The target is bacterial 2-C-methyl-D-erythritol 2,4-cyclodiphosphate synthase.

Target sequence: MYRVGNGFDVHKFIKGKKLIIGGVAIDYEFGLEAHSDGDVLLHAICDALLGAVSEKDIGFHFPDTDKKWESVSSLELLKNVYELIKTKGFVLNNIDSIIIAEEPKISPYIDHMRNKIAKTLNTNIDCVSVKATTTERLGFTGRKEGIASQAIVMLRKTDE

Starting minibinder: GKKREKEVAMEIFRILSKMGSYAAIIGVIAADDNSPEARKKVRKYARKFAKNARKLRRVIRENS

Predicted starting complex, target first:
Amino acid sequence: MYRVGNGFDVHKFIKGKKLIIGGVAIDYEFGLEAHSDGDVLLHAICDALLGAVSEKDIGFHFPDTDKKWESVSSLELLKNVYELIKTKGFVLNNIDSIIIAEEPKISPYIDHMRNKIAKTLNTNIDCVSVKATTTERLGFTGRKEGIASQAIVMLRKTDE
Amino acid sequence: GKKREKEVAMEIFRILSKMGSYAAIIGVIAADDNSPEARKKVRKYARKFAKNARKLRRVIRENS
Repeated sequence: MYRVGNGFDVHKFIKGKKLIIGGVAIDYEFGLEAHSDGDVLLHAICDALLGAVSEKDIGFHFPDTDKKWESVSSLELLKNVYELIKTKGFVLNNIDSIIIAEEPKISPYIDHMRNKIAKTLNTNIDCVSVKATTTERLGFTGRKEGIASQAIVMLRKTDE
Repeated sequence: GKKREKEVAMEIFRILSKMGSYAAIIGVIAADDNSPEARKKVRKYARKFAKNARKLRRVIRENS
């Protein structure tokens, strides 16, 4: 039995914060505005995982008003979401995702992101696809106002 | 059997993944950019979305 989930997230750029995407620190002058580390890719993946099992979104499970989650990295959130998925009798089959950003260049970091995600989910790197695109200066990402990400995941039931 | 079921599920996933990416790109552009260049780009991704939707219907029909 297979299930599919979809996630989408957006964060705007802010000065004075480190840019973290896919668990990887990226050399750039801005980070992303959020209560967490602002990891737009991992947040999209988490929502996709939760959606695949008909759970509420990441904001319900890890509210930013809860002190417990205030200092937790998005990789730790991803680990906790996946533990929840496994309690429902599912394992990851694969992930496909996209980062929509005009700057910085994402491609040099993609394999490192894939490796971090695969290790966190205890799966093969071949099961984690991360892509990147610009919008050729169109829309809010094209104006360098922020970064968006979308992810789709497939889960497989563990006993079949 | 299970091999065919997996192959069909993987094909459907690949199609859905492309459609999701195109929808996300459309959404990012169309949210607040109404320039002629933005409209042209949105139409391009809408055509790619529609192409994949037709492919999906064919895959479902051929395997139902």

All structures and binding outcomes described here were computed, and none was measured.

Once K41L was made, the binder was predicted to grip the target about as tightly as the starting sequence, which remained the working design. Lys41, in the binder's second helix, had formed a salt bridge with target Glu136 and rested against Leu138. Leucine touched both but could not pair with the charge, so added hydrophobic contact may have just offset the lost bridge.

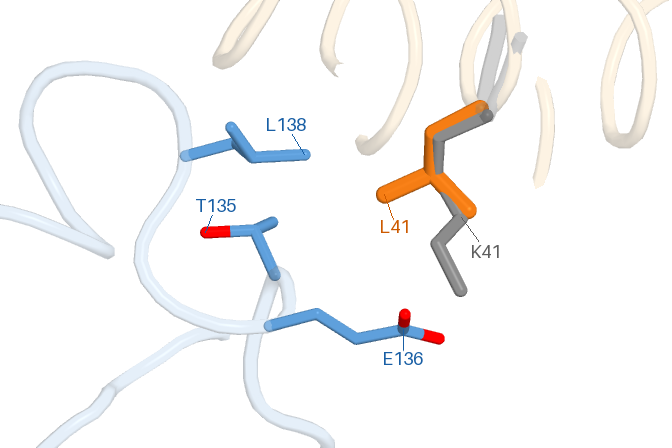
K41L beside target Thr135, Glu136 and Leu138, with the old side chain in gray, the new one in orange and target residues in blue. Throughout, dashed lines are the polar contacts of just the one model drawn; some don't hold up in repeat predictions, and the text doesn't count them.

When introduced into the binder, K2E had essentially no effect on modelled binding and was not kept. Neither lysine nor glutamate made a lasting target contact from this spot at the start of the first helix, which probably explains why reversing the charge mattered so little.

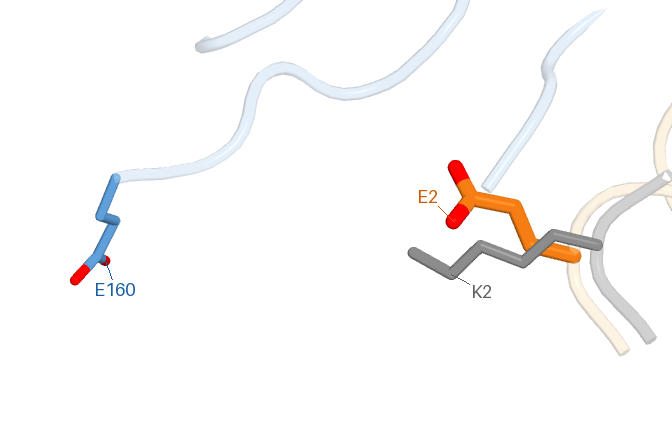
K2E, shown with target Glu160.

The A9I+E37A design was expected to bind more strongly, and it became the working design. In the first helix, Ala9 had touched only target Tyr2, whereas the larger isoleucine also reached Met154. Binder position 37, in the second helix, grazed target Leu138 before and after. The added hydrophobic contact is a plausible cause, but neither substitution was tested alone.

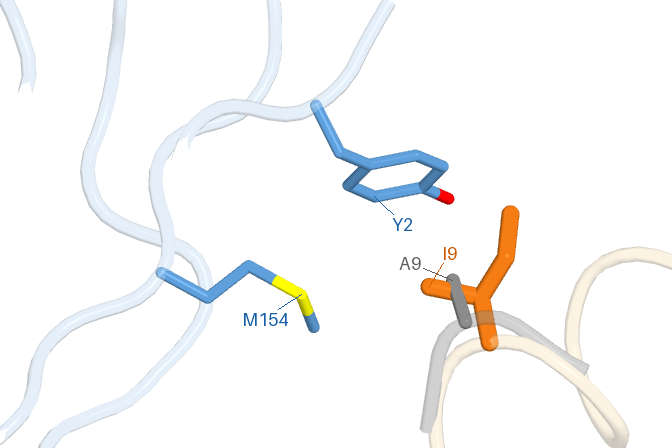
A9I with target Tyr2 and Met154.

Assessed against the target, K6R gave no real change in predicted affinity, so Lys6 stayed. Both side chains are long and positively charged, and from this first-helix position both merely brushed target Tyr2.

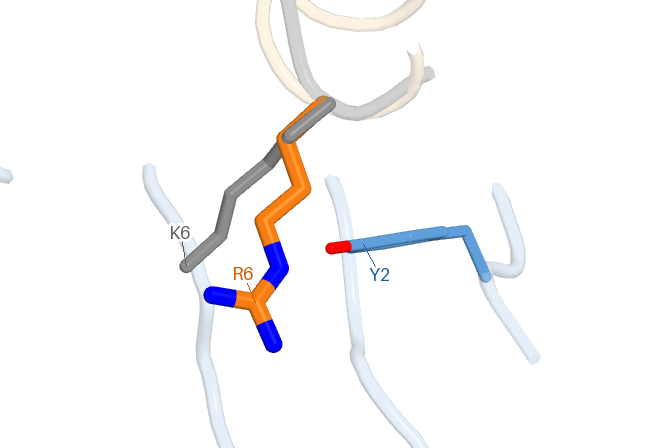
K6R beside target Tyr2.

A38L was worth a look for its effect on computed binding, which it impaired. Leucine at this second-helix position made no more of target Leu138 than alanine had. Meanwhile, Asp33 in the binder's loop lost its contact with target Gly139, including a hydrogen bond to the backbone. The extra bulk may have displaced the loop, and Ala38 was retained.

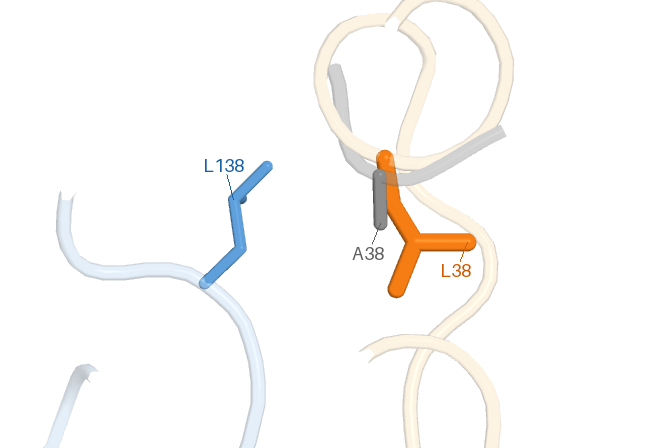
A38L beside target Leu138.

With I29K in place, the binder was predicted to hold the target far more loosely than the working design did. Ile29, late in the first helix, had nestled against target Thr135 and Leu138. The lysine design could not be placed reliably on the target and was dropped. A likely reason is the cost of putting a charge where a hydrocarbon side chain had been sheltered from water.

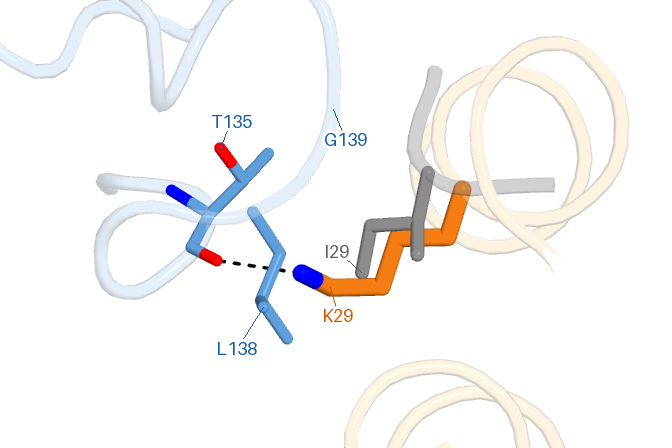
I29K with target Thr135, Leu138 and Gly139.

Introducing I9S+A38N greatly impaired modelled binding, and the pair was discarded. No dependable bound structure emerged, so the new contacts were unknown. A small, polar serine would hardly replace the packing of Ile9 against target Tyr2 and Met154. However, asparagine also suits a helix less well than alanine, so either substitution could have contributed.

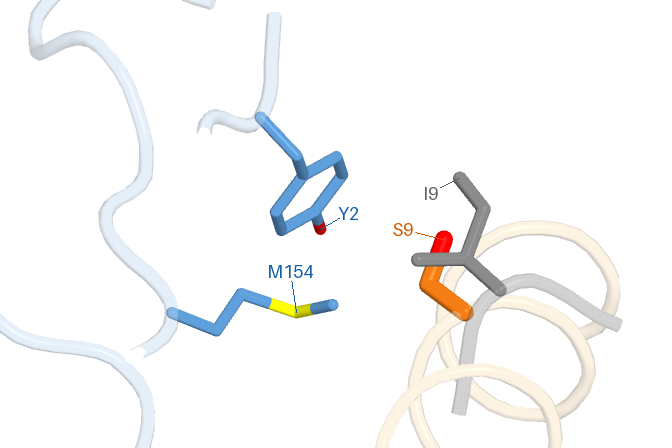
I9S with target Tyr2 and Met154.

The V28I+I29F design was expected to bind more weakly than the working design and was set aside. In the first helix, Ile28 kept valine's contacts with target Ile100 and Phe140 but lost Thr141, while Phe29 still met target Thr135 and Leu138. Binder Ile25 came away from target Ile100 and Thr133, suggesting that the larger side chains shifted the helix. New hydrogen bonds elsewhere, to target Gln150 and Arg143, apparently did not compensate.

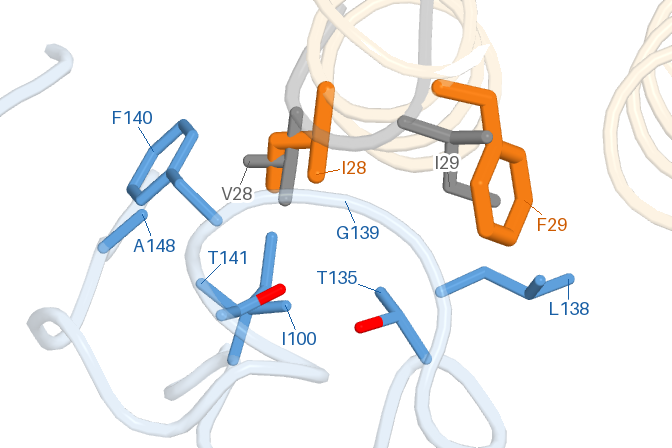
V28I+I29F among target residues including Ile100, Thr135, Leu138, Phe140 and Thr141.

Evaluated against the target, S17A brought a gain in predicted affinity and joined the working design. Both serine and alanine lay against target Asp96 from the middle of the first helix. With alanine, the backbone of binder Ser21 also gained a hydrogen bond to target Gln150. Alanine favors helices and has no hydroxyl to strip of water, either of which may have helped.

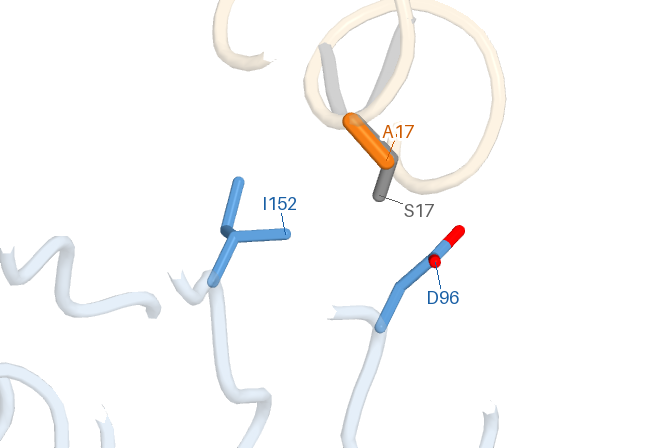
S17A with target Asp96 and Ile152.

I29Y merited attention because it sharply reduced computed binding, and it was not kept. Tyrosine preserved isoleucine's contacts with target Thr135 and Leu138 and added a hydrogen bond to the Thr135 backbone. Binder Val28 and Ala37 gained packing too. These contacts do not explain the loss, though the ring may have been too bulky to sit comfortably.

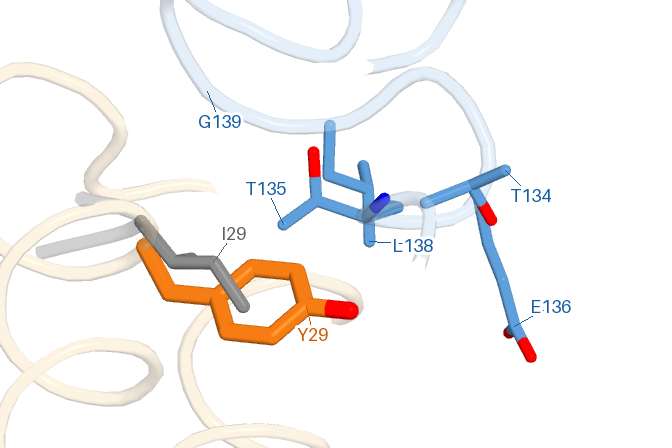
I29Y with target Thr134, Thr135, Glu136, Leu138 and Gly139.

Once M10W+A38M was made, the predicted grip was far looser, and the working design stood. In the first helix, Met10 had only skimmed target Asn93 and Asn94, whereas tryptophan settled against Asn94. Met38 scarcely reached target Leu138, and binder Asp33 again lost its hold on target Gly139. The echo of A38L suggests that bulk at position 38 disturbs the loop, although tryptophan may have carried its own cost.

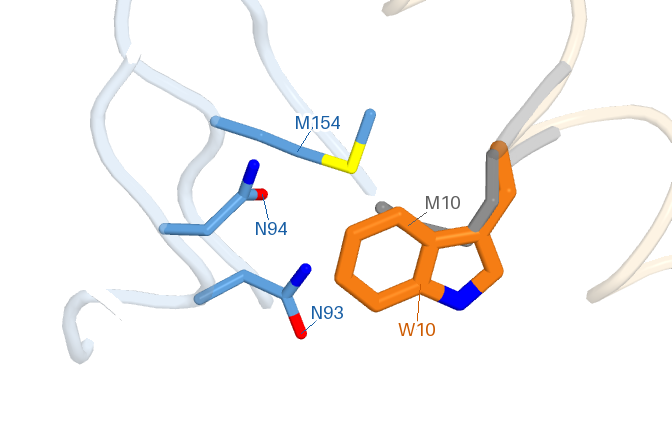
M10W with target Asn93, Asn94 and Met154.

When introduced together, I29Q+K41G severely impaired modelled binding, and neither was carried forward. The bound arrangement was too uncertain to interpret. Glutamine put a polar amide where Ile29 had met target Thr135 and Leu138. Glycine removed the side chain that had paired with target Glu136 and may also have loosened the second helix.

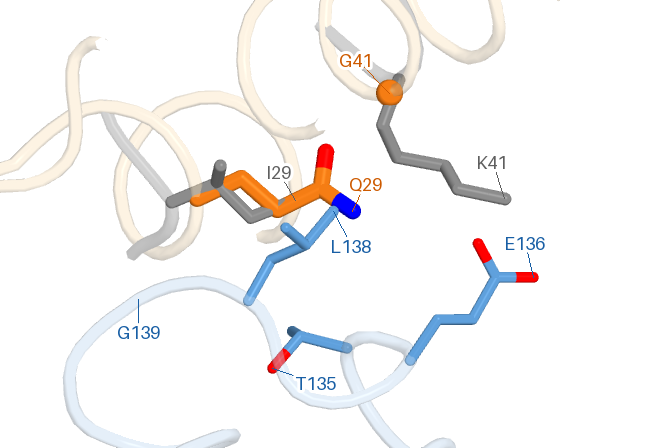
I29Q+K41G with target Thr135, Glu136, Leu138 and Gly139.

The K6E design was expected to bind more strongly than the working design, and it took over that role. Glutamate, like lysine, made only glancing contact with target Tyr2, so the contacts offer no explanation. Since arginine had been neutral here, the negative charge may have helped through longer-range electrostatics or by stabilizing a helix rich in basic residues.

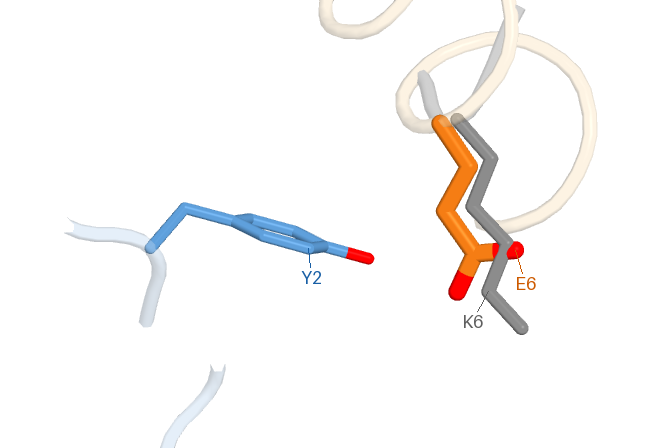
K6E beside target Tyr2.

Assessed against the target, G20A+K41L gave a gain in computed affinity, and both substitutions were kept. Gly20, in the first helix, had brushed target Gln150, and alanine brushed Asn6 as well. Leu41 gave up the salt bridge but lay against target Thr135, Glu136 and Leu138. Binder Phe13 gained target Val4, and binder Ala37 took up contact with Leu138 as Ile29 lost it. K41L alone had been neutral, which hints that alanine helped by steadying the helix, but that test used an earlier background.

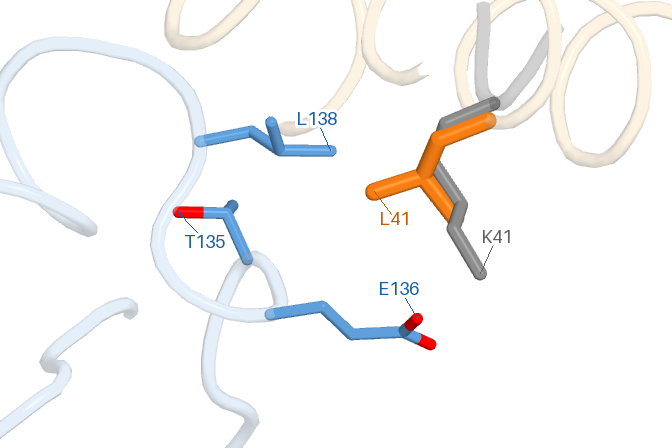
K41L with target Thr135, Glu136 and Leu138.

F13A+K44R was instructive because it greatly weakened predicted binding, and it was rejected. From the first helix, Phe13 had spread across the target's strands, touching Val4, Asn94, Asp96, Ile152, Val153 and Met154. Alanine retained only Met154. In the second helix, Arg44 formed a salt bridge with target Glu136, which lysine had hardly reached. Losing the broad aromatic surface seems the likelier cause, although it was not tested separately.

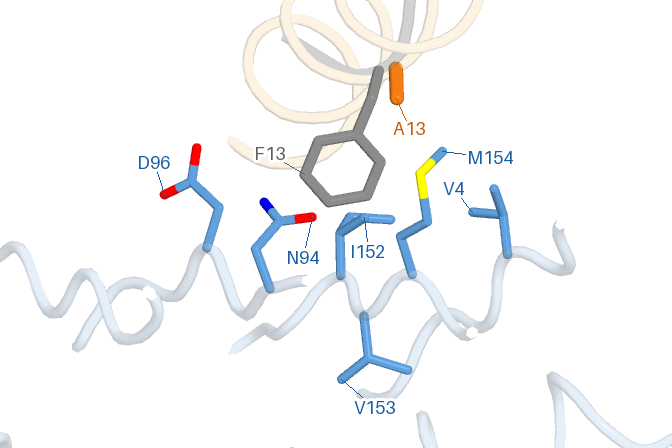
F13A with target Val4, Asn94, Asp96, Ile152, Val153 and Met154.

With I29T+K44R in place, the binder was predicted to grip far more loosely, so the working design was unchanged. Ile29 had sat firmly against target Thr135, but the smaller, more polar threonine only grazed that loop. Arg44 again bridged to target Glu136 without rescuing the design. The result fit the earlier sensitivity of position 29, though a cost from K44R could not be excluded.

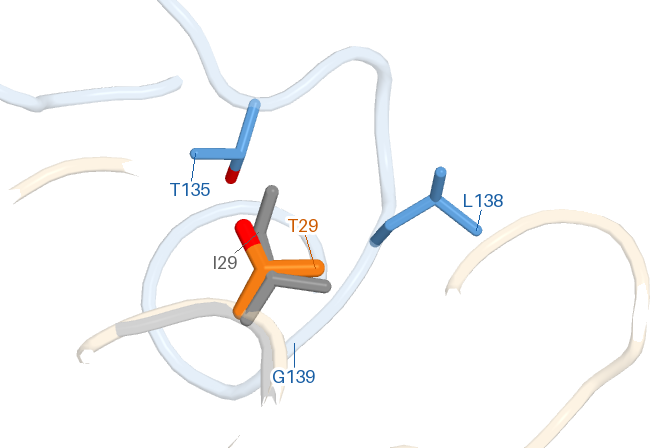
I29T with target Thr135, Leu138 and Gly139.

Introducing D32R badly impaired computed binding, and Asp32 stayed. This binder loop residue had formed a salt bridge with target Arg143, despite lying near the like-charged Glu145. Arginine made little contact with Arg143, presumably because the positive charges repelled. Binder Asp33 picked up a bridge to Arg143, but Leu41 lost contact with target Thr135.

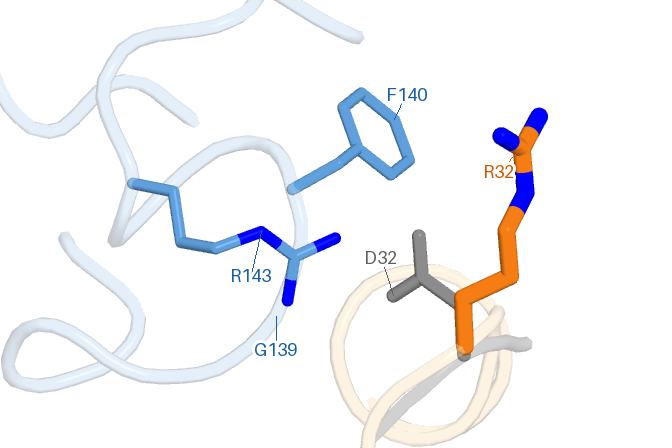
D32R with target Gly139, Phe140 and Arg143.

The A17S+S21Q design was expected to bind far more weakly and was not adopted. Ser17 made a hydrogen bond to target Asp96. One helical turn along, Gln21 kept serine's contact with target Ile98 and added hydrogen bonds to Asp96 and Lys131. The pair undid the favorable S17A, and its new bonds may not have repaid the cost of removing polar groups from water.

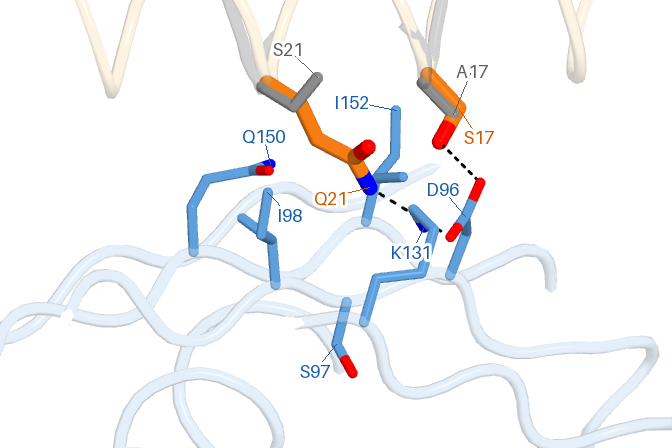
A17S+S21Q among target residues including Asp96, Ile98, Lys131 and Gln150.

Evaluated against the target, I25W produced a large loss in predicted affinity and was dropped. Ile25, in the first helix, had fitted against target Ile100 and Thr133. Tryptophan kept Ile100 but traded Thr133 for Thr134 and Thr135, with a hydrogen bond to the Thr134 backbone. Binder Leu41 lost its own contact with Thr135, suggesting that the large ring crowded the site.

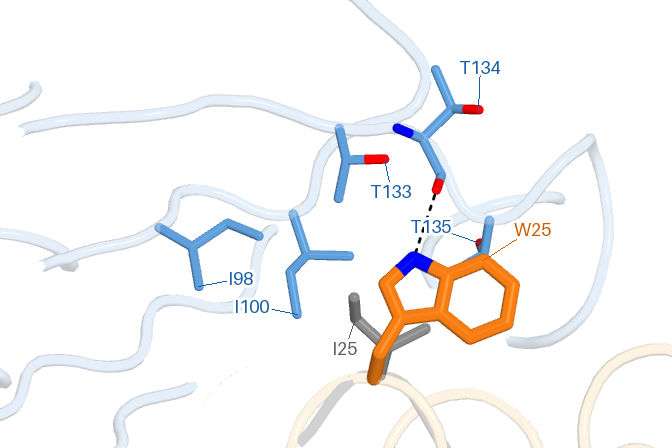
I25W with target Ile98, Ile100, Thr133, Thr134 and Thr135.

The best design overall carried K6E+A9I+S17A+G20A+E37A+K41L. It was predicted to bind far better than the starting sequence, and its interface was modelled with confidence.

Final sequence: GKKREEEVIMEIFRILAKMASYAAIIGVIAADDNSPAARKLVRKYARKFAKNARKLRRVIRENS

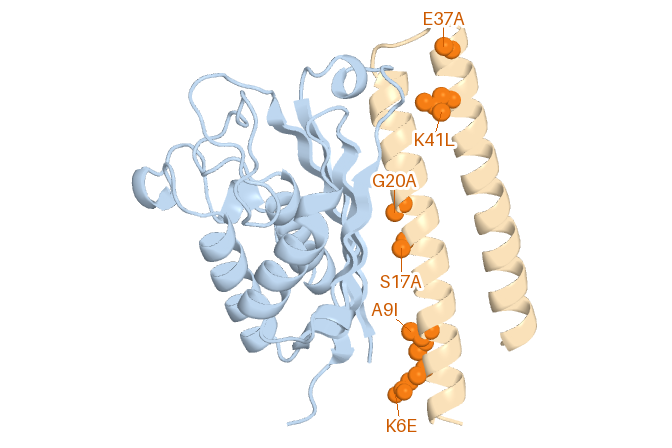
The whole final complex, with the target in pale blue, the binder in pale orange and side chains that differ from the start as orange spheres.

For this target, the predictions favored a helix laying closely fitted hydrophobic side chains across the strands. Binder position 13 suited an aromatic ring over the patch around target Ile152 and Met154, with Ile9 alongside on target Tyr2 and Met154. The middle of the helix suited small residues: Ala17 against target Asp96, Ala20 near Gln150, Ser21 against Ile98, and the unvaried Ala24 against Phe8 and Gln150. Farther along, branched aliphatic residues, Ile25, Val28 and Ile29, covered the region around target Ile100, Thr133, Thr135 and Phe140.

In the binder's loop, the predictions favored an acidic residue at position 32 facing target Arg143, with Asp33 positioned to bond to the backbone of target Gly139. Binder Ala37 and Leu41 covered target Leu138, and the salt bridge from position 41 was dispensable. At the edge of the interface, glutamate was preferred at binder position 6.

The changes to avoid, on these predictions, were a charged or bulky aromatic residue at position 29, tryptophan at 25, a positive charge at 32 and a larger side chain at 38. Paired substitutions also cast doubt on shrinking positions 9 and 13 and on polar residues at 29. Several designs gained hydrogen bonds or salt bridges yet lost predicted affinity, so a new polar contact was a poor guide unless the surrounding fit was also favorable.